# Design review: a minibinder against Cu-Zn superoxide dismutase

## The starting design and how it sits

The starting design is a 69-residue minibinder modelled against a Cu-Zn superoxide dismutase from Alphaproteobacteria.

Target: MRYLTILPLAMAGMLGACATSGAGGGAEPPAPAATTASVALAGPDGASLGSATLTQLDGGVRVAVEGQGLPPGAHGLHLHMVGLCEGPGFVSAGTHWNPTHMVHGKDAQGGPHWGDLPNLIVGTDGAGRVEATIPGARLTGGDNPLIDADGAALVVHASPDDYRTDPTGNSGGRIACGVVVPN

Starting design: QKRFRVGGLELTIEDLRNEKVKEALIEAFLKNPVEAFKLASMPPDASAEEQSFFNEVIEQAAEEAARRQ

Computed backbone of the complex, before any changes:
Amino acid sequence: MRYLTILPLAMAGMLGACATSGAGGGAEPPAPAATTASVALAGPDGASLGSATLTQLDGGVRVAVEGQGLPPGAHGLHLHMVGLCEGPGFVSAGTHWNPTHMVHGKDAQGGPHWGDLPNLIVGTDGAGRVEATIPGARLTGGDNPLIDADGAALVVHASPDDYRTDPTGNSGGRIACGVVVPN
Amino acid sequence: QKRFRVGGLELTIEDLRNEKVKEALIEAFLKNPVEAFKLASMPPDASAEEQSFFNEVIEQAAEEAARRQ
Repeated sequence: MRYLTILPLAMAGMLGACATSGAGGGAEPPAPAATTASVALAGPDGASLGSATLTQLDGGVRVAVEGQGLPPGAHGLHLHMVGLCEGPGFVSAGTHWNPTHMVHGKDAQGGPHWGDLPNLIVGTDGAGRVEATIPGARLTGGDNPLIDADGAALVVHASPDDYRTDPTGNSGGRIACGVVVPN
Repeated sequence: QKRFRVGGLELTIEDLRNEKVKEALIEAFLKNPVEAFKLASMPPDASAEEQSFFNEVIEQAAEEAARRQ
């Protein structure tokens, strides 16, 4: 086992559009209250592979995803706990969003992760759509907001989620990633 | 030789089968899970099987770290 010396840690979390209008501070302010959020999905080469809209409802968060330019078939689809999409493997997004410490999969005893979404089914034209609601979730605020100081990402996987195998559903590698951006 | 990075560690695919390495990953995630992922990476030539195995190992270690808190 070898240790990697990691040279200078860049301040992460700055997006191209800097919209801070307050007094300059060193600490990032608390996540703003949001009723919607958006995702732009991109591949490791930066190609646009779709989008998503997240909407705060009274009883949870609705996630609507549109894929494009993806391989035909079923793809695992998950919210991940870190709002970073560093390619090529998107490992920086961390693990599935799991604030309630559940096991993976809606068909597993003790599942699912809150971030476990239905597979994105992509047709031969490279397009697919899916919509799901995460009961009890909040975009911001509450005990376990999706968008906290670490942010969140949406990840499309290479293989189908089997809905039952902890911790990943056997979804394979990560082929698209997008940061969840509050509106 | 392909190198996978997470938690300040540089690992080969064979290292990911080692229980002592898995314990070291758990310790890194206990210390600071977000920092452990910030500079994590895969080699650009990782196969589909290698990517899947790496993801499984790090997610198992991260979930175990969360359970210990």

All structures here are computed, and every effect on binding is a prediction rather than a measurement.

The binder lays helices 3 and 4 across a surface made mostly of loops. On helix 3, Val34 meets target Asp150, and Phe37 covers target Val91, Ser92, Gly94 and Thr95. Binder Ala40, Met42 and Phe54 also gather around Val91. On helix 4, Glu56, Glu59 and Gln60 lie against target Pro167, and Glu59 forms a salt bridge with target Arg174.

## Helices 3 and 4 and their connecting loop

The first variant is Pro44Glu/Asn55Leu/Ala66Arg. Loop residue Pro44 grazes target Pro88, while on helix 4 Asn55 hydrogen-bonds to the backbone of target Gly172 and Ala66 just reaches target His101. Predicted binding improves, and this becomes the parent sequence, the base for further substitutions.

Glu44 now rests on Pro88, Leu55 lies against target Gly173 and Arg174, and Arg66 hydrogen-bonds to the His101 backbone. Binder Glu63 loses a hydrogen bond to target His113. Broader packing may explain the gain, but no single substitution can be credited.

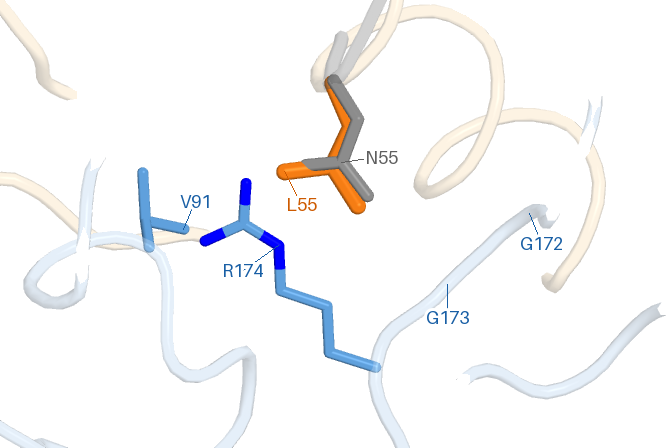
Asn55Leu, with the old side chain gray, the new one orange, and target Val91, Gly172, Gly173 and Arg174 blue. Only one of the repeated predictions is pictured each time, with dashes for its possible hydrogen bonds; some don't hold up in repeat predictions, and the text doesn't count them.

Phe37Arg/Leu55Ile/Arg66Ala changes the ring over target Ser92, Gly94 and Thr95, along with the contacts at Gly173, Arg174 and His101. The computed verdict is a greatly impaired binder. It cannot be placed reliably, so its contacts are unknown. Burying a charge in place of Phe37 is one plausible cost.

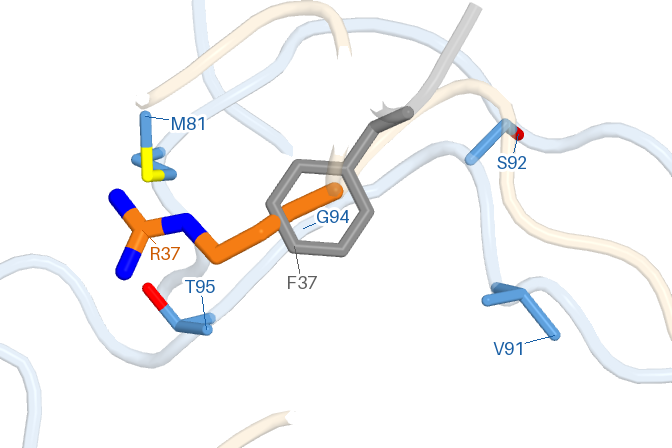
Phe37Arg, overlaid on the parent's pose, with target Val91, Ser92, Gly94 and Thr95.

Leu55Ile/Glu56Asp/Arg67Lys lies within helix 4, where Leu55 meets target Gly173 and Arg174, Glu56 hydrogen-bonds to target Thr168, and Arg67 brushes target Asp166. After these substitutions, a large loss in affinity is expected. Ile55 keeps the same partners, but Asp56 and Lys67 make no lasting contact. Aspartate is probably too short to reach Thr168, and β-branched isoleucine may suit the helix less well.

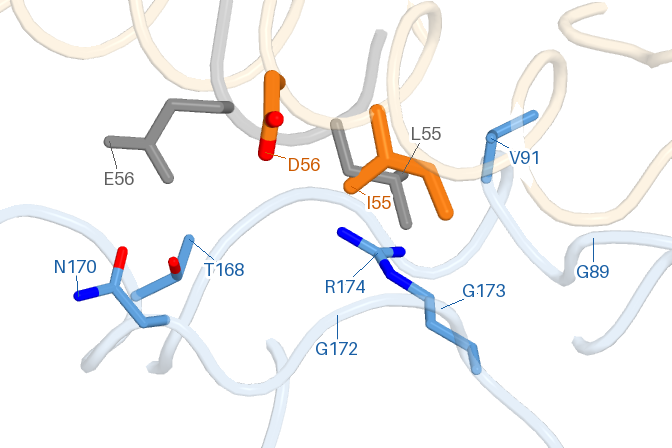
Leu55Ile and Glu56Asp beside target Thr168, Gly173 and Arg174.

## The two ends of helix 4

Arg66Tyr replaces the arginine bonded to the backbone of target His101. The predicted effect is favorable, and the substitution joins the parent sequence. Tyr66 hydrogen-bonds to target Thr95 instead. Its stiffer side chain may help by reinforcing a patch that binder Phe37 already occupies.

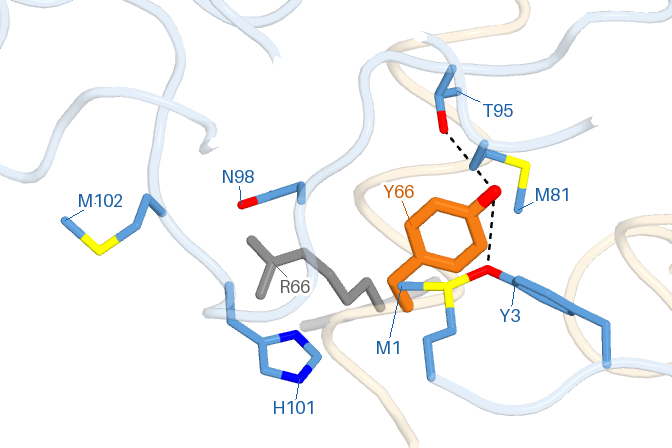
Arg66Tyr with target Thr95, Asn98 and His101.

Ala48Glu alters a position early in helix 4 with no stable target contact. Binding-wise, the variant is predicted to be impaired. Glu48 finds no partner either, while binder Tyr66 trades its Thr95 hydrogen bond for packing against target His101. That distant shift may matter, but local contacts do not explain the loss.

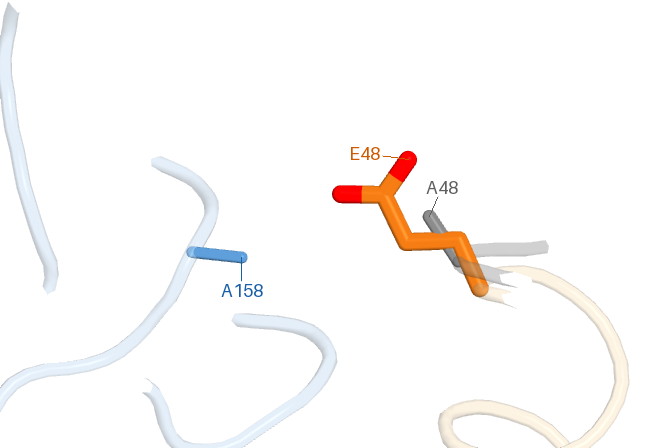
Ala48Glu with target Ala158.

## Helix 3 and its partners on helix 4

Glu35Lys/Phe37His/Glu56Leu changes a noncontacting helix 3 glutamate, the ring over target Ser92, Gly94 and Thr95, and the hydrogen-bond partner of target Thr168. The verdict is much weaker predicted binding. No dependable pose emerges. Histidine is smaller and more polar than phenylalanine, and a leucine side chain cannot hydrogen-bond, so either could contribute.

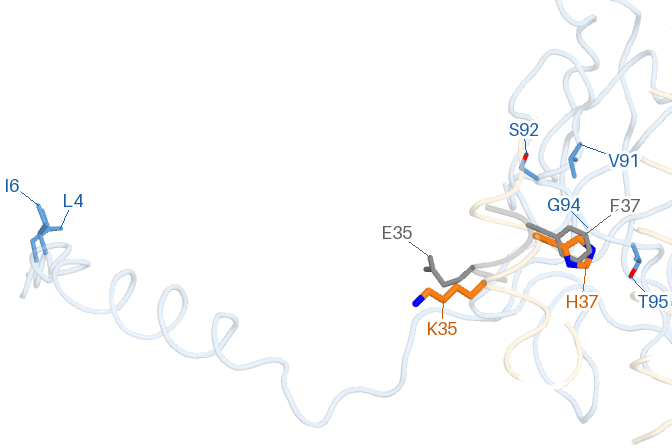
Phe37His and Glu35Lys with target Val91, Ser92, Gly94 and Thr95.

Val34Ile enlarges a helix 3 side chain that touches target Val82 and Asp150. Afterward, predicted affinity is about level with the parent sequence, which keeps valine. Ile34 retains only Asp150, while binder Glu56 adds packing on target Thr168 and Glu63 regains its bond to target His113. These changes may roughly cancel.

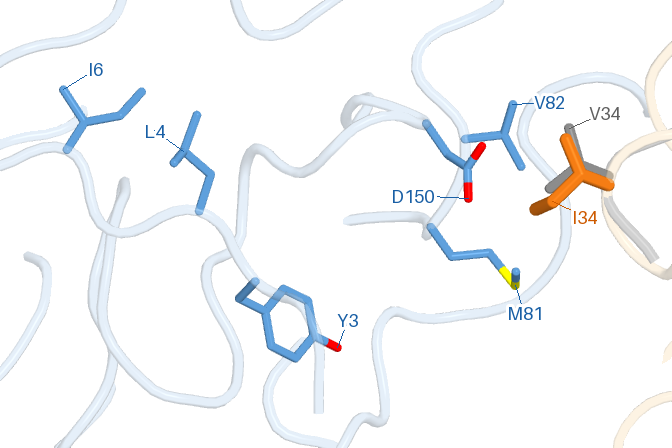
Val34Ile near target Val82 and Asp150.

In Asn32Arg/Lys38Phe/Tyr66Trp, loop residue Asn32 starts without a partner, Lys38 on helix 3 leans on target Leu84, and Tyr66 bonds to target Thr95. The modelled effect is strongly unfavorable. Arg32 stays free, Phe38 keeps Leu84, and Trp66 sits against target Asn98 and His101. Losing the tyrosine's hydrogen bond may contribute, despite new contacts from binder Glu56 to target Pro167 and Glu59 to target His96.

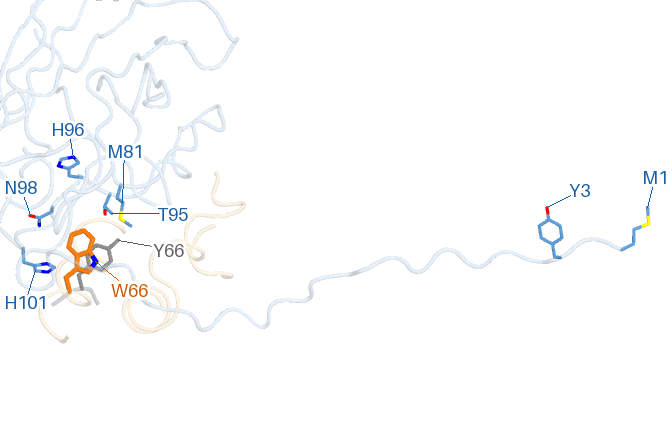
Tyr66Trp with target Thr95, His96, Asn98 and His101.

## The Val91 patch and the supporting helices

Phe54Leu swaps out a helix 4 ring resting on target Val91. In binding terms, the variant is predicted to be impaired. Leu54 only skims Val91, suggesting that this position needs reach as well as hydrophobicity.

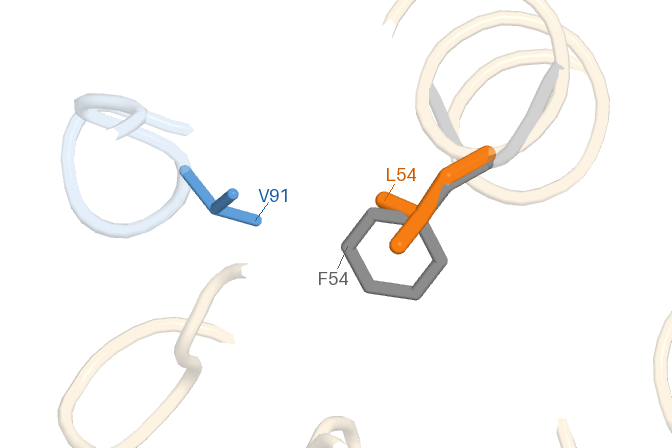
Phe54Leu beside target Val91.

Ala28Ile adds bulk on helix 2, at a position with no persistent target contact. The computed verdict is an improved binder, and Ile28 enters the parent sequence. It too stays off the target, although binder Glu56 gains packing on target Thr168. That packing also appears with Val34Ile and Phe54Leu, so contacts alone do not explain the gain. Isoleucine may instead steady the binder's fold.

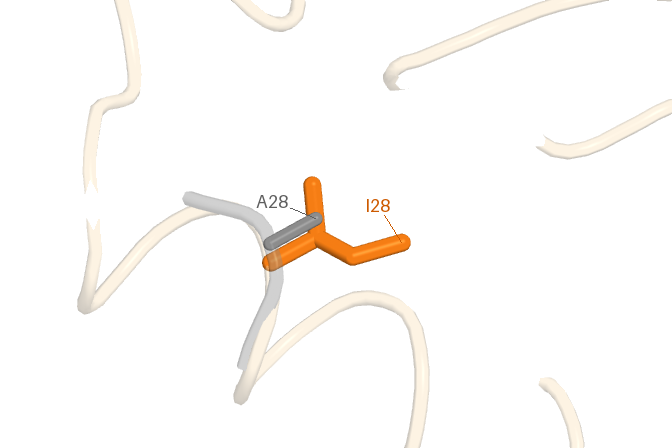
Ala28Ile, with no target residue near enough to draw.

Ile13Leu/Leu39Asp/Ala40Val changes two noncontacting residues, on helices 1 and 3, and the loop alanine against target Val91. With these substitutions, affinity is expected to fall steeply. The binder's placement becomes uncertain. Asp39 could destabilize helix 3, or Val40 could crowd Val91, but the effects cannot be separated.

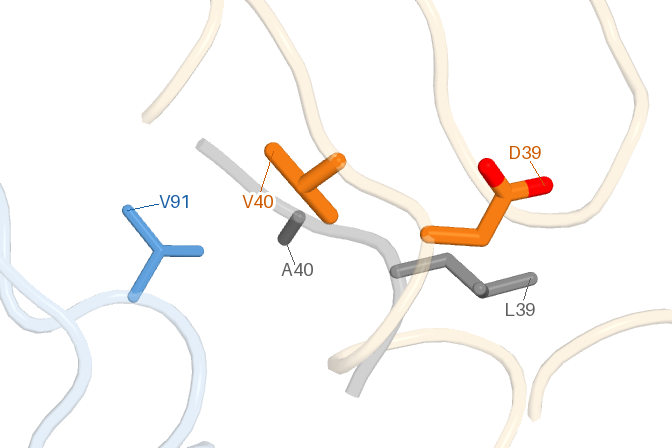
Ala40Val and Leu39Asp with target Val91.

## The acidic face of helix 4

Glu59Tyr replaces the residue that lies against target Thr95 and Thr168 and pairs with Arg174. The predicted effect is highly unfavorable, leaving no trustworthy pose. Loss of the salt bridge is a likely cause, perhaps compounded by the ring's bulk.

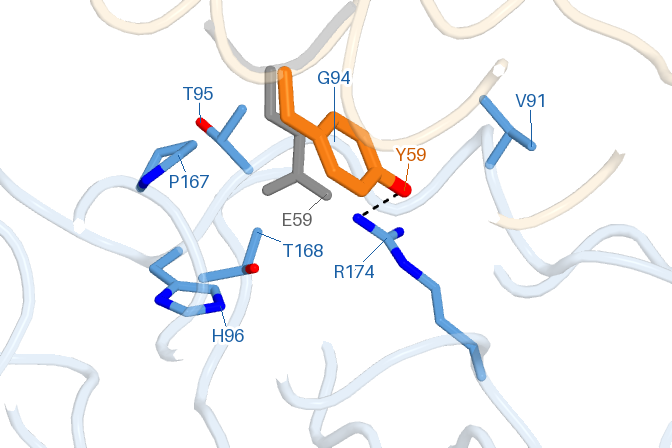
Glu59Tyr among target Thr95, Pro167, Thr168 and Arg174.

Val34Glu/Leu55Met/Glu56Asp alters Val34 at target Val82 and Asp150, Leu55 at target Val91, Gly173 and Arg174, and Glu56 at target Thr168. Modelled binding is severely impaired, and no contacts can be assigned with confidence. Glu34 may repel Asp150, and Asp56 may again fall short of Thr168.

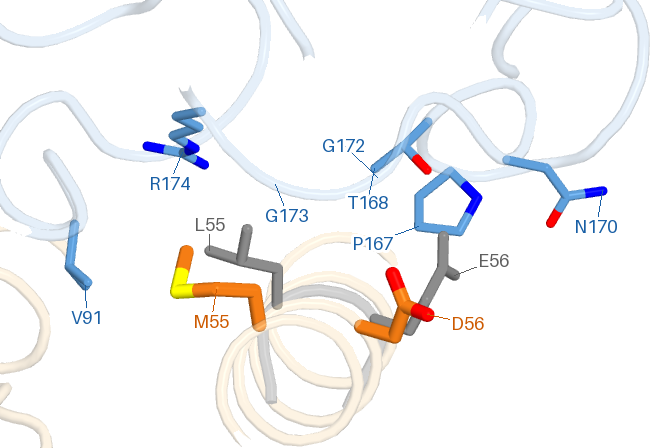
Leu55Met and Glu56Asp with target Val91, Thr168, Gly173 and Arg174.

Glu63Arg reverses the charge of a residue lying on target Pro167. The predicted verdict is a much poorer binder. Arg63 keeps Pro167 and gains a salt bridge to target Asp166, but binder Glu56 loses target Thr168 and Val34 loses target Val82. The new pairing may shift the binder at the expense of more useful contacts.

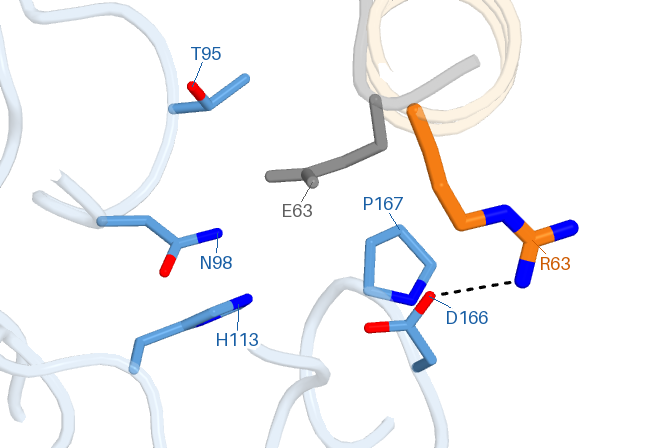
Glu63Arg with target His113, Asp166 and Pro167.

## The rim near Leu84 and Gly173

Lys38Val/Ser41Tyr/Gln51Thr changes the lysine on target Leu84, a loop serine grazing target Val91, and a helix 4 glutamine lightly touching target Gly173 and Arg174. After the change, predicted affinity is far below that of the parent sequence. Val38 keeps Leu84, Tyr41 has no stable partner, Thr51 brushes only Gly173, and binder Glu56 loses packing on target Thr168. These modest differences do not readily explain so large a loss.

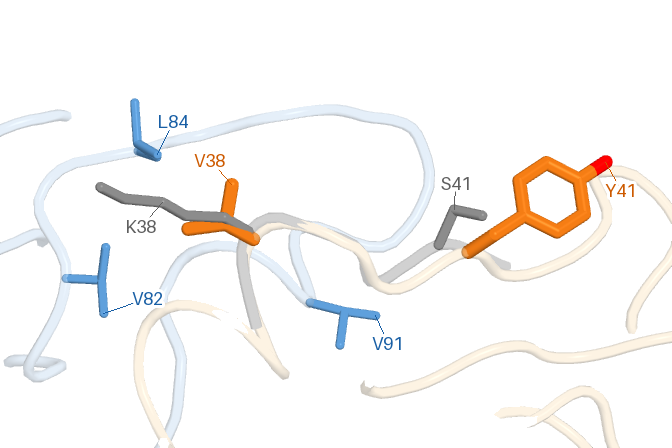
Lys38Val and Ser41Tyr with target Val82, Leu84 and Val91.

## The whole interface

The best design carries Ala28Ile/Pro44Glu/Asn55Leu/Ala66Tyr relative to the start. It is predicted to bind far better, with a confidently modelled interface.

Final design: QKRFRVGGLELTIEDLRNEKVKEALIEIFLKNPVEAFKLASMPEDASAEEQSFFLEVIEQAAEEAYRRQ

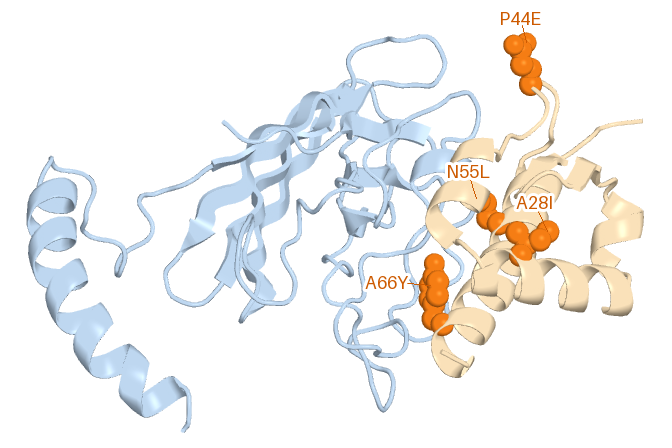
The final complex, with the target pale blue, the binder pale orange, and side chains that differ from the start as orange spheres.

The predictions favor hydrophobic cover for target Val91 from binder Ala40, Met42, Phe54 and Leu55, with phenylalanine preferred over leucine at 54. Alongside, Phe37 covers target Ser92, Gly94 and Thr95, although its replacements appear only in combination. Position 34 accepts valine or isoleucine, and isoleucine is preferred over alanine at 28, away from the target.

On helix 4, the predictions favor polar side chains with enough reach: Glu56 for target Thr168, Glu59 for target Arg174, and Tyr66 for target Thr95. They argue against tyrosine at 59, glutamate at 48, and arginine at 63 despite its salt bridge. Combined substitutions suggest, less firmly, avoiding polar or charged residues at 37, a shorter acid at 56, an acid at 34, and tryptophan at 66.